A nanobody against a DUF3303 domain-containing protein from Chloroflexota

The surface that this nanobody covers is formed mainly by a short stretch of helix and the strand that follows it. It is chemically mixed, with phenylalanine, leucine and valine side chains lying among asparagine, glutamate and serines. The target is a DUF3303 domain-containing protein from Chloroflexota, and the sequence used may be one domain of it. All structures and effects on binding described here are computed, and none is measured.

Target sequence: MLHMVMLNHTSDNCPGVSIPIRDRVLTMFNTLEEVLSKHSCSLVGSWINKSSHVSFFLVEGPDAHAVDSLIVDFGLAVWNHAVIYPVMEFEQAVTGLPTG

Starting nanobody: EVQLVESGGGLVQPGGSLRLSCVGSGRHFWLSSVGWYRQAPGQEPEFLARIAGIDGTEYADSVKGRFTISRDLAKSTVYLQMDYLKPEDTAVYYCNADRKSRGEEAWGQGTQVTVSS

Predicted structure:
């Protein structure tokens, strides 16, 4: 099932200005596929809006609890506010509309 | 879908050096753990080195100290620097991209390395 994870951090709590946070991001990147696999998740896409300090991660996972555990295991909850949205493809949503 | 193209193989004298390149394509290449393997005729493939992320590296004991793996994310390229080459290093060298979380694997076509006088 697809989940859109939205992460938001303050400007002074950012990998661009904080060495400890940058080191967390680099460690996460070096272990990304291992930790994703540990939680039965995979990354479908990722996007960053630099000026707002918001990032979006589209995650395939079995349920929102697995995705939440993944976010915690990456240490992302230490420096971000996180929201998990269950999502589906627009085309999938449209096939569920009444036709009669 | 990831596609891989190796280059940089050739003929080199014993004690020489070569640098192999593996250029990756596809949206998710940057997520892949990328490894180098070699295969001589009639042999099983041999793992040489692997890189995850920026610098999460692993080396086979047989090549430690002689081979160095590195990655340039901007160029979507993984390199294998091979120094102090020996005749037993003669093989076809393959790069491999692996997404463990997806159970997905891609292989390049291979590049021949021949170490001979």
């Amino acid at each position: 099932m697809l989940h859109m994870v939205m992460l938001n951090h303050t400007s002074d709590n950012c990998p661009g200005v904080s060495i400890p946070i940058r080191d967390r991001v680099l460690t996460m990147f070096n272990t990304l596929e291992e930790v994703l696999s540990k939680h039965s998740c995979s990354l479908v896409g990722s996007w960053i809006n630099k000026s707002s300090h918001v990032s979006f991660f589209l995650v395939e996972g079995p349920d929102a609890h697995a995705v939440d555990s993944l976010i915690v295991d990456f240490g992302l909850a230490v420096w971000n506010h996180a929201v998990i949205y269950p999502v589906m493809e627009f085309e999938q949503a449209v096939t569920g509309l009444p036709t009669g | 879908e990831v596609q891989l193209v190796e280059s940089g193989g050739g003929l080199v004298q014993p004690g020489g050096s070569l640098r192999l390149s593996c250029v990756g394509s596809g949206r998710h290449f940057w997520l892949s753990s990328v490894g180098w393997y070699r295969q001589a005729p009639g042999q099983e493939p041999e793992f040489l080195a692997r890189i995850a992320g920026i610098d999460g590296t692993e080396y086979a004991d047989s090549v430690k100290g002689r081979f160095t793996i590195s990655r340039d994310l901007a160029k979507s390229t993984v390199y294998l620097q091979m120094d102090y080459l020996k005749p037993e290093d003669t093989a076809v060298y393959y790069c491999n991209a692996d997404r463990k979380s997806r159970g997905e694997e891609a292989w390049g076509q291979g590049t021949q390395v021949t170490v001979s006088s």

Residues are numbered sequentially along each chain, without an antibody numbering scheme. In the starting model, the binder's CDR1 loop places His28, Trp30 and Leu31 at the target's Val44, Phe29 and Leu43, respectively. CDR2 meets the target's Phe29 and Asn30, and the framework residue Leu73 also rests on Phe29. CDR3, from Arg99 to Arg102, spans the target's Glu33 and nearby residues of the helix and strand. Each round mutates the running best, initially this starting design, and is compared with it.

The first round makes S101G in CDR3, and predicted affinity decreases sharply. The binder's Ser101 hydrogen-bonds to the target's Glu33 through both backbone and side chain, and fits against Leu36, Ser37 and Ser42. The glycine variant cannot be placed on the target with confidence. Losing the hydroxyl and loosening the loop may both contribute.

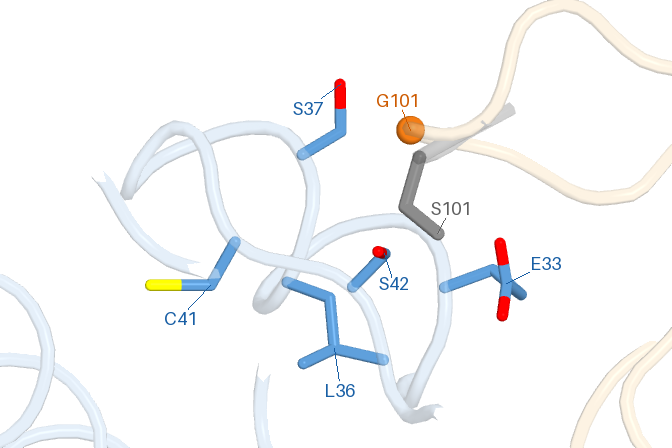
S101G, laid onto the earlier design's pose, with the old side chain gray, the new one orange and the target's Glu33, Leu36, Ser37, Cys41 and Ser42 blue. Each close-up shows one of several predicted models, with close polar atoms joined by dashes; some don't hold up in repeat predictions, and the text doesn't count them.

R102L, at the next CDR3 position, brings a large decrease in predicted affinity. The binder's Arg102 lies against the target's Ser42, whereas the leucine variant has no reliable binding arrangement. A branched hydrocarbon may suit this polar spot poorly, although one contact hardly explains so large an effect.

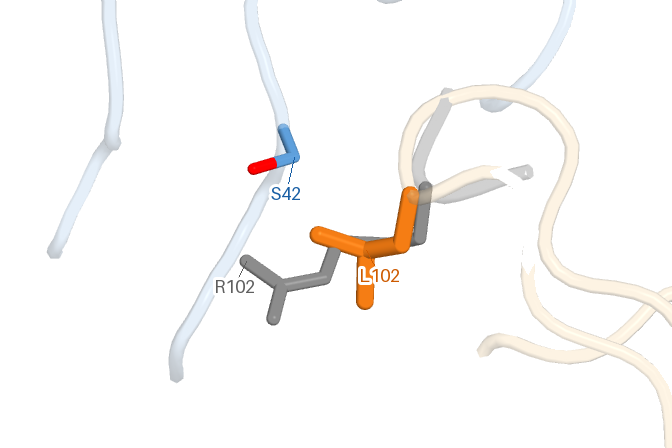
R102L beside the target's Ser42.

With G53M in CDR2, predicted affinity decreases steeply. The binder's Gly53 only grazes the target's Phe29 and Asn30, yet methionine leaves the docking uncertain. There may be no room for a side chain, or the loop may need a backbone shape that glycine adopts easily.

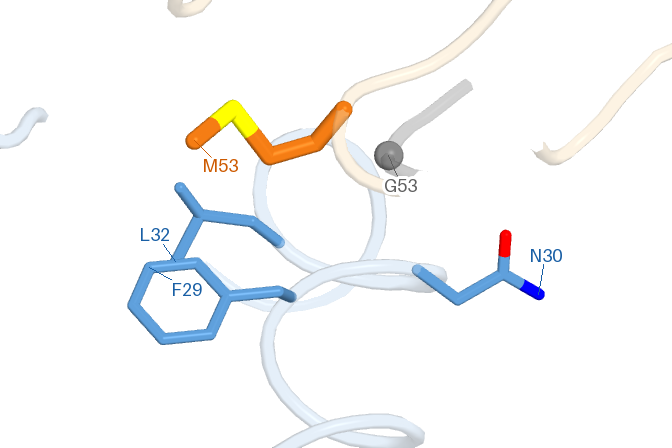
G53M near the target's Phe29, Asn30 and Leu32.

Round four introduces L31N in CDR1, and predicted affinity increases. The binder's Leu31 packs against the target's Leu43, while Asn31 instead hydrogen-bonds to Glu33. The binder's neighboring Trp30 also gains contact with the target's Leu32. An amide is a good donor to a carboxylate, and this bond, with the added tryptophan packing, appears to outweigh the lost leucine contact. The L31N design becomes the running best.

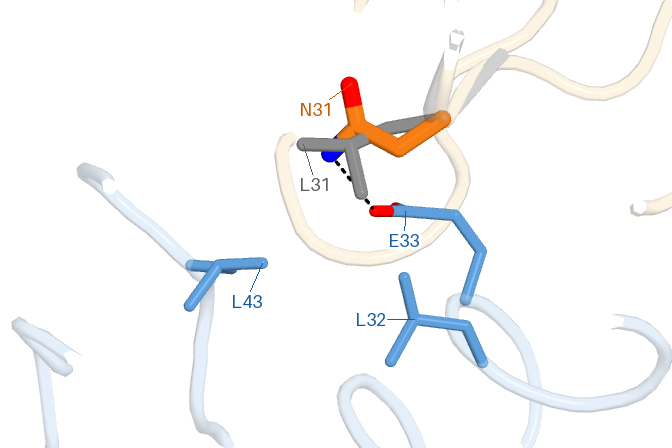
L31N with the target's Leu32, Glu33 and Leu43.

D55T in CDR2 decreases predicted affinity greatly. In the running best, the binder's Asp55 uses both backbone and side chain to hydrogen-bond to the target's Asn30. No dependable complex emerges with threonine, whose branched side chain probably cannot reproduce the way a carboxylate accepts a bond from the amide.

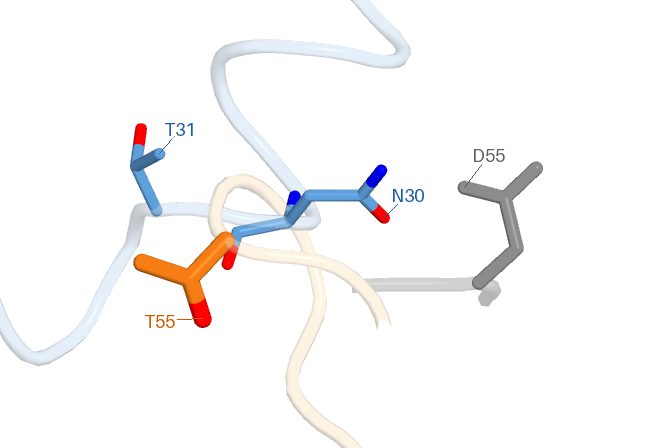
D55T, laid onto the earlier design's pose, with the target's Asn30 and Thr31.

Round six tries S101G again, now alongside Asn31, and predicted affinity decreases by a wide margin. The binder's Ser101 still bonds to the target's Glu33 and touches Leu36, Ser37 and Ser42, and the glycine variant again lacks a trustworthy placement. The added CDR1 bond to Glu33 evidently cannot stand in for the serine.

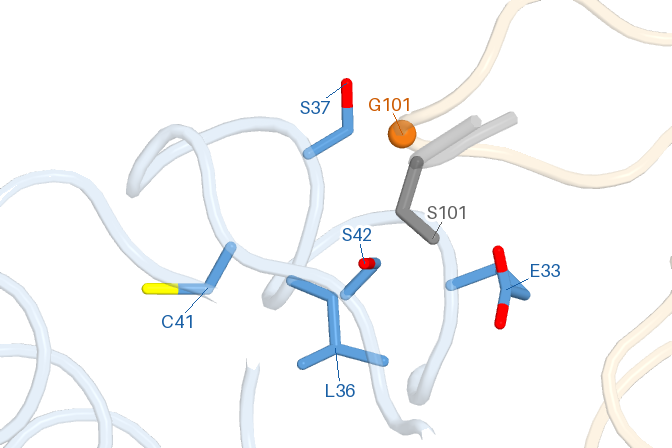
S101G, laid onto the earlier design's pose, with the target's Glu33, Leu36, Ser37, Cys41 and Ser42.

A52S in CDR2 leaves predicted affinity essentially unchanged. Alanine and serine both merely brush the target's Asn30, so the added hydroxyl finds no bonding partner across the interface. The running best keeps Ala52.

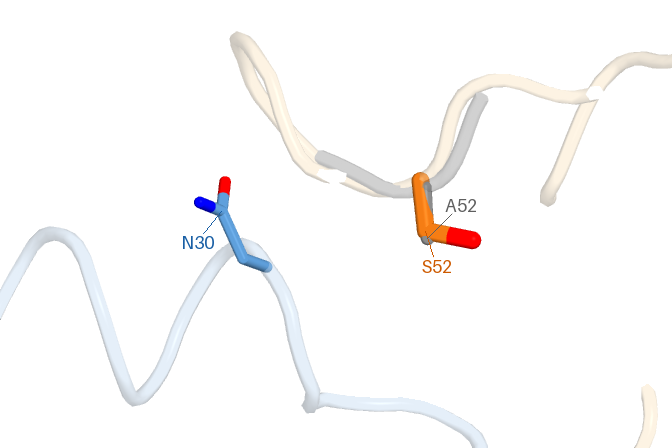
A52S near the target's Asn30.

Predicted affinity increases with G56N, further along CDR2. The binder's Gly56 scarcely reaches the target's Asn30, but Asn56 lies against that residue and hydrogen-bonds to its backbone. The new side chain seems to fill unused space with a suitably polar group, extending the hold that Ile54 and Asp55 have on the same residue. The running best now carries L31N/G56N.

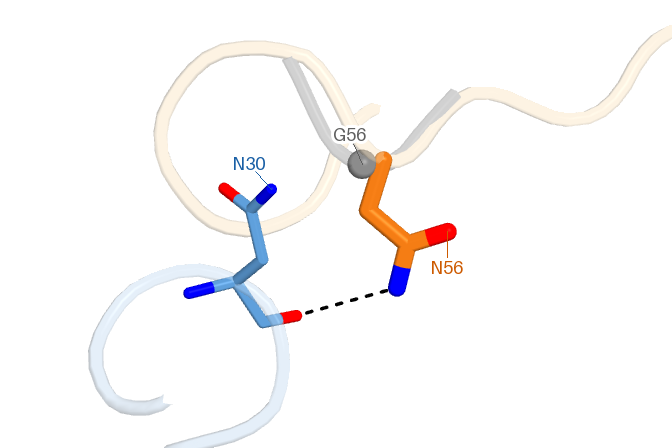
G56N beside the target's Asn30.

Round nine makes I54P in CDR2, and the decrease in predicted affinity is large. The binder's Ile54 packs against the target's Phe29 and makes a backbone hydrogen bond to Asn30. Proline keeps Phe29 and adds Leu26 but loses that bond, plausibly because its ring removes the backbone NH and constrains the loop. Farther away, the binder's Asn31 bond and Arg99 salt bridge to Glu33 disappear, as does the contact of Lys100 with Ser37.

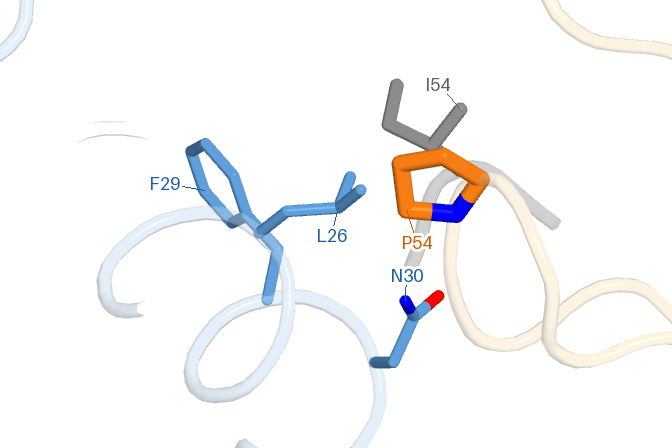
I54P with the target's Leu26, Phe29 and Asn30.

I54L, at the same position, leaves predicted affinity about level. Leucine preserves both the packing on the target's Phe29 and the backbone bond to Asn30. Either aliphatic isomer apparently serves, and Ile54 stays.

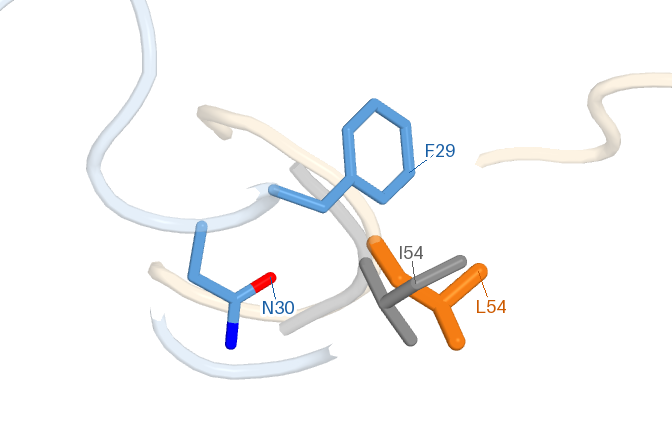
I54L with the target's Phe29 and Asn30.

When A52S is made on the design containing Asn56, predicted affinity decreases sharply. Position 52 still has only marginal contact with the target's Asn30, and the one loss is distant, between the binder's Ser101 and the target's Ser37. These contacts do not explain the size of the effect. The contrast with round seven suggests that a mutation tolerated in one version of a loop may not be tolerated in another.

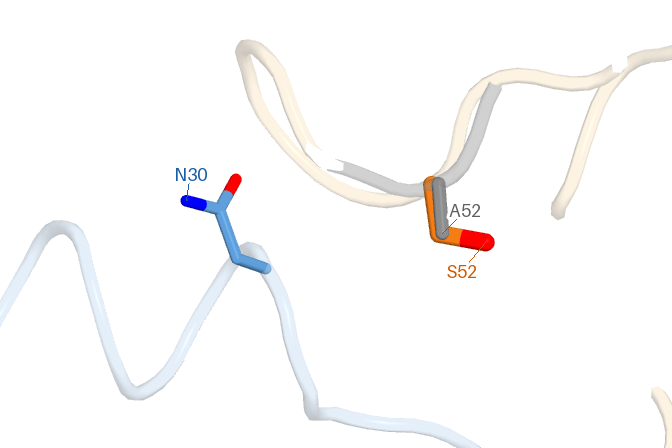
A52S near the target's Asn30.

R102D reverses a charge in CDR3, and predicted affinity decreases. Aspartate hardly reaches the target's Ser42, against which arginine rests. The binder also loses the Arg99 salt bridge and the Lys100 backbone bond to Glu33. A negative charge may unsettle a loop that engages a glutamate. Since leucine also fares poorly, arginine's combination of length and positive charge seems to matter.

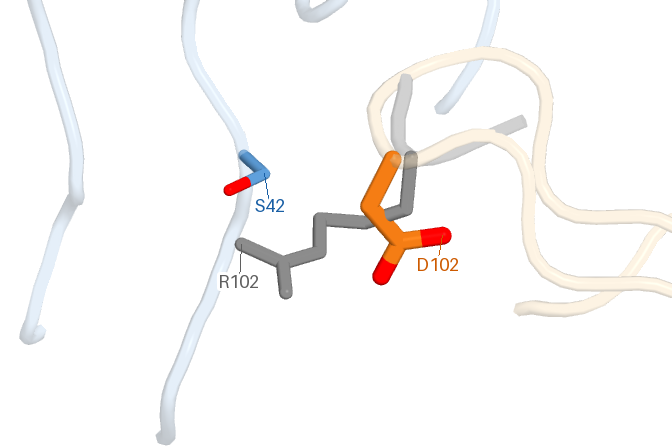
R102D beside the target's Ser42.

In round thirteen, H28V in CDR1 produces a large decrease in predicted affinity. The binder's His28 now packs against the target's Val44, which the shorter valine only skims. The binder's Trp30 loses its current contacts with Leu32 and Leu43, and Asn31 loses its bond to Glu33. The histidine ring may therefore help seat the whole loop.

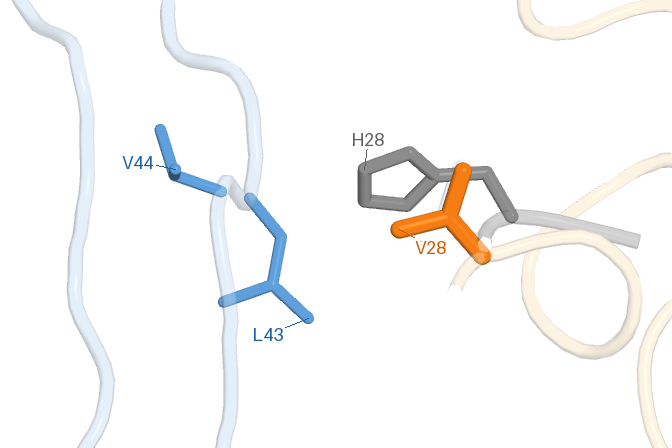
H28V with the target's Leu43 and Val44.

I54Y places an aromatic ring in CDR2, and predicted affinity decreases drastically. Isoleucine contacts the target's Phe29 and Asn30, but the tyrosine variant has no well-defined position on the target. Given that leucine is tolerated, tyrosine is probably too bulky or the wrong shape for the space beside Phe29.

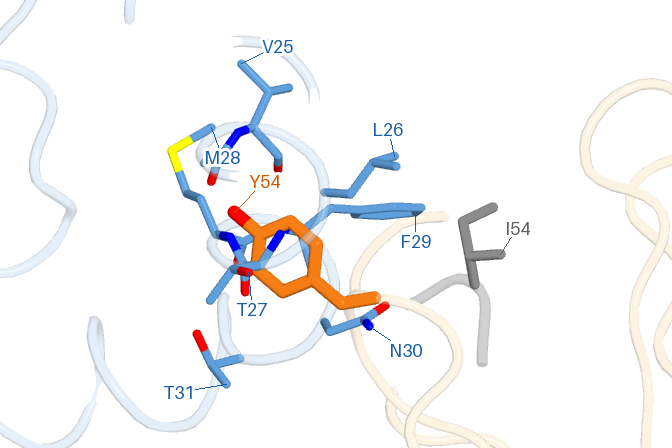
I54Y, laid onto the earlier design's pose, with target residues Arg24 through Thr31.

With R99Y in CDR3, predicted affinity decreases steeply. The binder's Arg99 lies along the target's Glu33, forms a salt bridge with it and hydrogen-bonds to the backbone of Leu43, linking helix and strand. Tyrosine makes only glancing contact with Glu33, and the binder's Asn31 bond to Glu33 and Asp55 backbone bond to Asn30 also go. A rigid, neutral ring seems unable to replace the reach and charge of arginine.

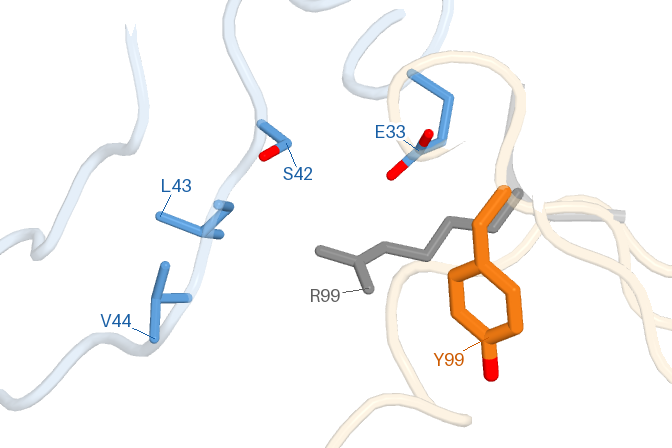
R99Y with the target's Glu33, Ser42, Leu43 and Val44.

R27L in CDR1 decreases predicted affinity greatly. The binder's Arg27 is only just in touch with the target's Val44, and leucine makes no lasting contact. The binder's Arg102 gains a hydrogen bond to Ser42, but Asn31 loses its bond to Glu33. The local contacts explain little, so an indirect effect on the shape of CDR1 is possible.

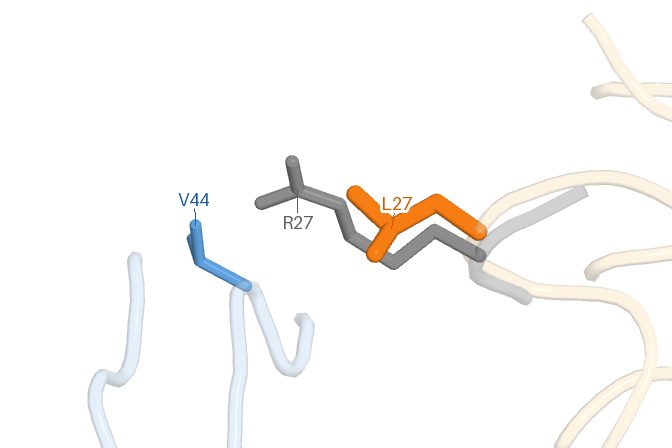
R27L near the target's Val44.

Round seventeen makes N31S, and predicted affinity decreases sharply. Where the binder's Asn31 hydrogen-bonds to the target's Glu33, serine only brushes Leu32 and Glu33, presumably because it is too short. The binder's Arg99 salt bridge is lost too, and a new bond from Arg102 to the target's Ser42 does not compensate.

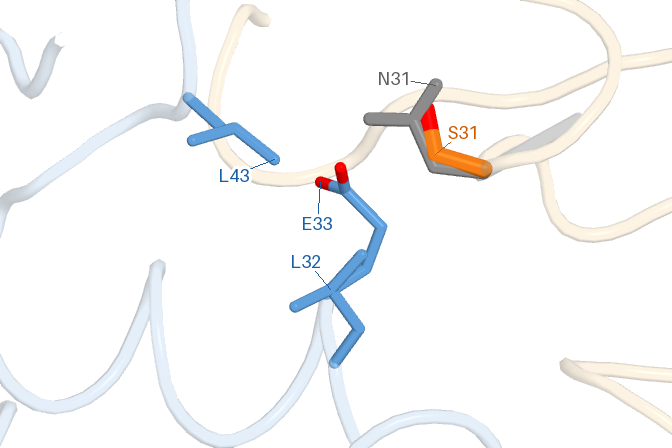
N31S with the target's Leu32, Glu33 and Leu43.

A large decrease in predicted affinity follows N31R. Although it could in principle pair with the target's Glu33, arginine gives up the asparagine's bond and settles against Leu32 and Leu43. The binder's Trp30 loses Leu43 and His28 loses Val44, suggesting that the long side chain crowds its neighbors. Taken with leucine and serine, this points to a need for a polar group of just the right reach.

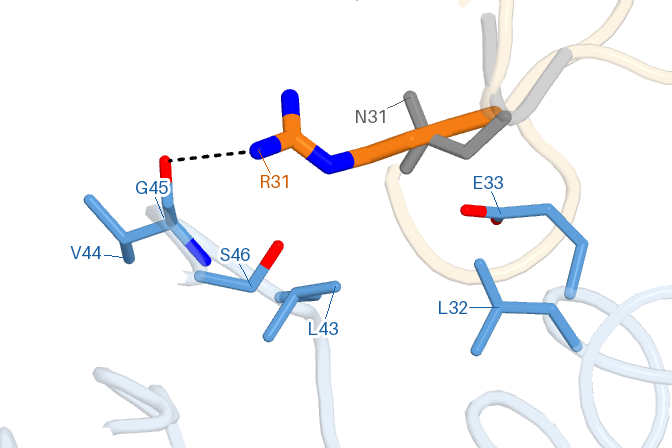
N31R with the target's Leu32, Glu33 and Leu43 through Ser46.

R99T shortens a CDR3 side chain, and predicted affinity decreases, though less than with tyrosine. Threonine still packs against the target's Glu33 but makes neither the salt bridge nor the bond to the Leu43 backbone. The binder's Arg102 picks up a bond to that backbone while leaving Ser42, and Ser101 loses Ser37. This rearrangement may soften the loss, but nothing replaces the charge pair.

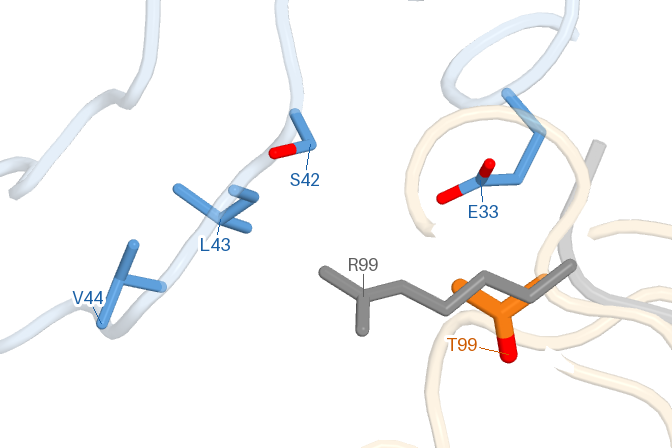
R99T with the target's Glu33, Ser42, Leu43 and Val44.

The best design overall is L31N/G56N. Its predicted affinity is greatly increased over the start, and its modelled interface is of moderate confidence.

Final nanobody: EVQLVESGGGLVQPGGSLRLSCVGSGRHFWNSSVGWYRQAPGQEPEFLARIAGIDNTEYADSVKGRFTISRDLAKSTVYLQMDYLKPEDTAVYYCNADRKSRGEEAWGQGTQVTVSS

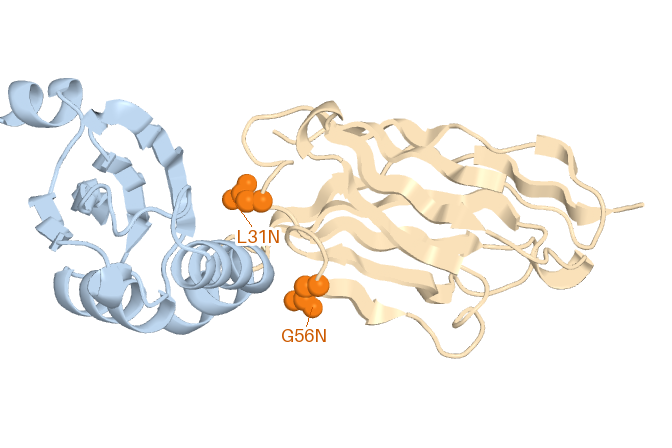
The whole final complex, with the target pale blue, the binder pale orange and the L31N/G56N side chains as orange spheres.

The predictions favor a binder that surrounds two polar residues on the target's helix with well-fitted partners. For Glu33, these are an amide at binder position 31, the long, positive Arg99, the Lys100 backbone and the small hydroxyl side chain of Ser101. For Asn30, they are the backbone at position 54, a carboxylate at 55 and an amide at 56. The target's Phe29 suits isoleucine or leucine at 54, alongside the binder's Trp30 and Leu73, neither of which is varied here. Along the strand, the predictions favor His28 against the target's Val44 and Arg102 against Ser42.

They disfavor proline or tyrosine at binder position 54, serine or arginine in place of Asn31, threonine at 55, glycine at 101, and neutral or acidic replacements for the CDR3 arginines. They also favor keeping Arg27, Gly53 and, once Asn56 is present, Ala52, even though these make little direct contact with the target.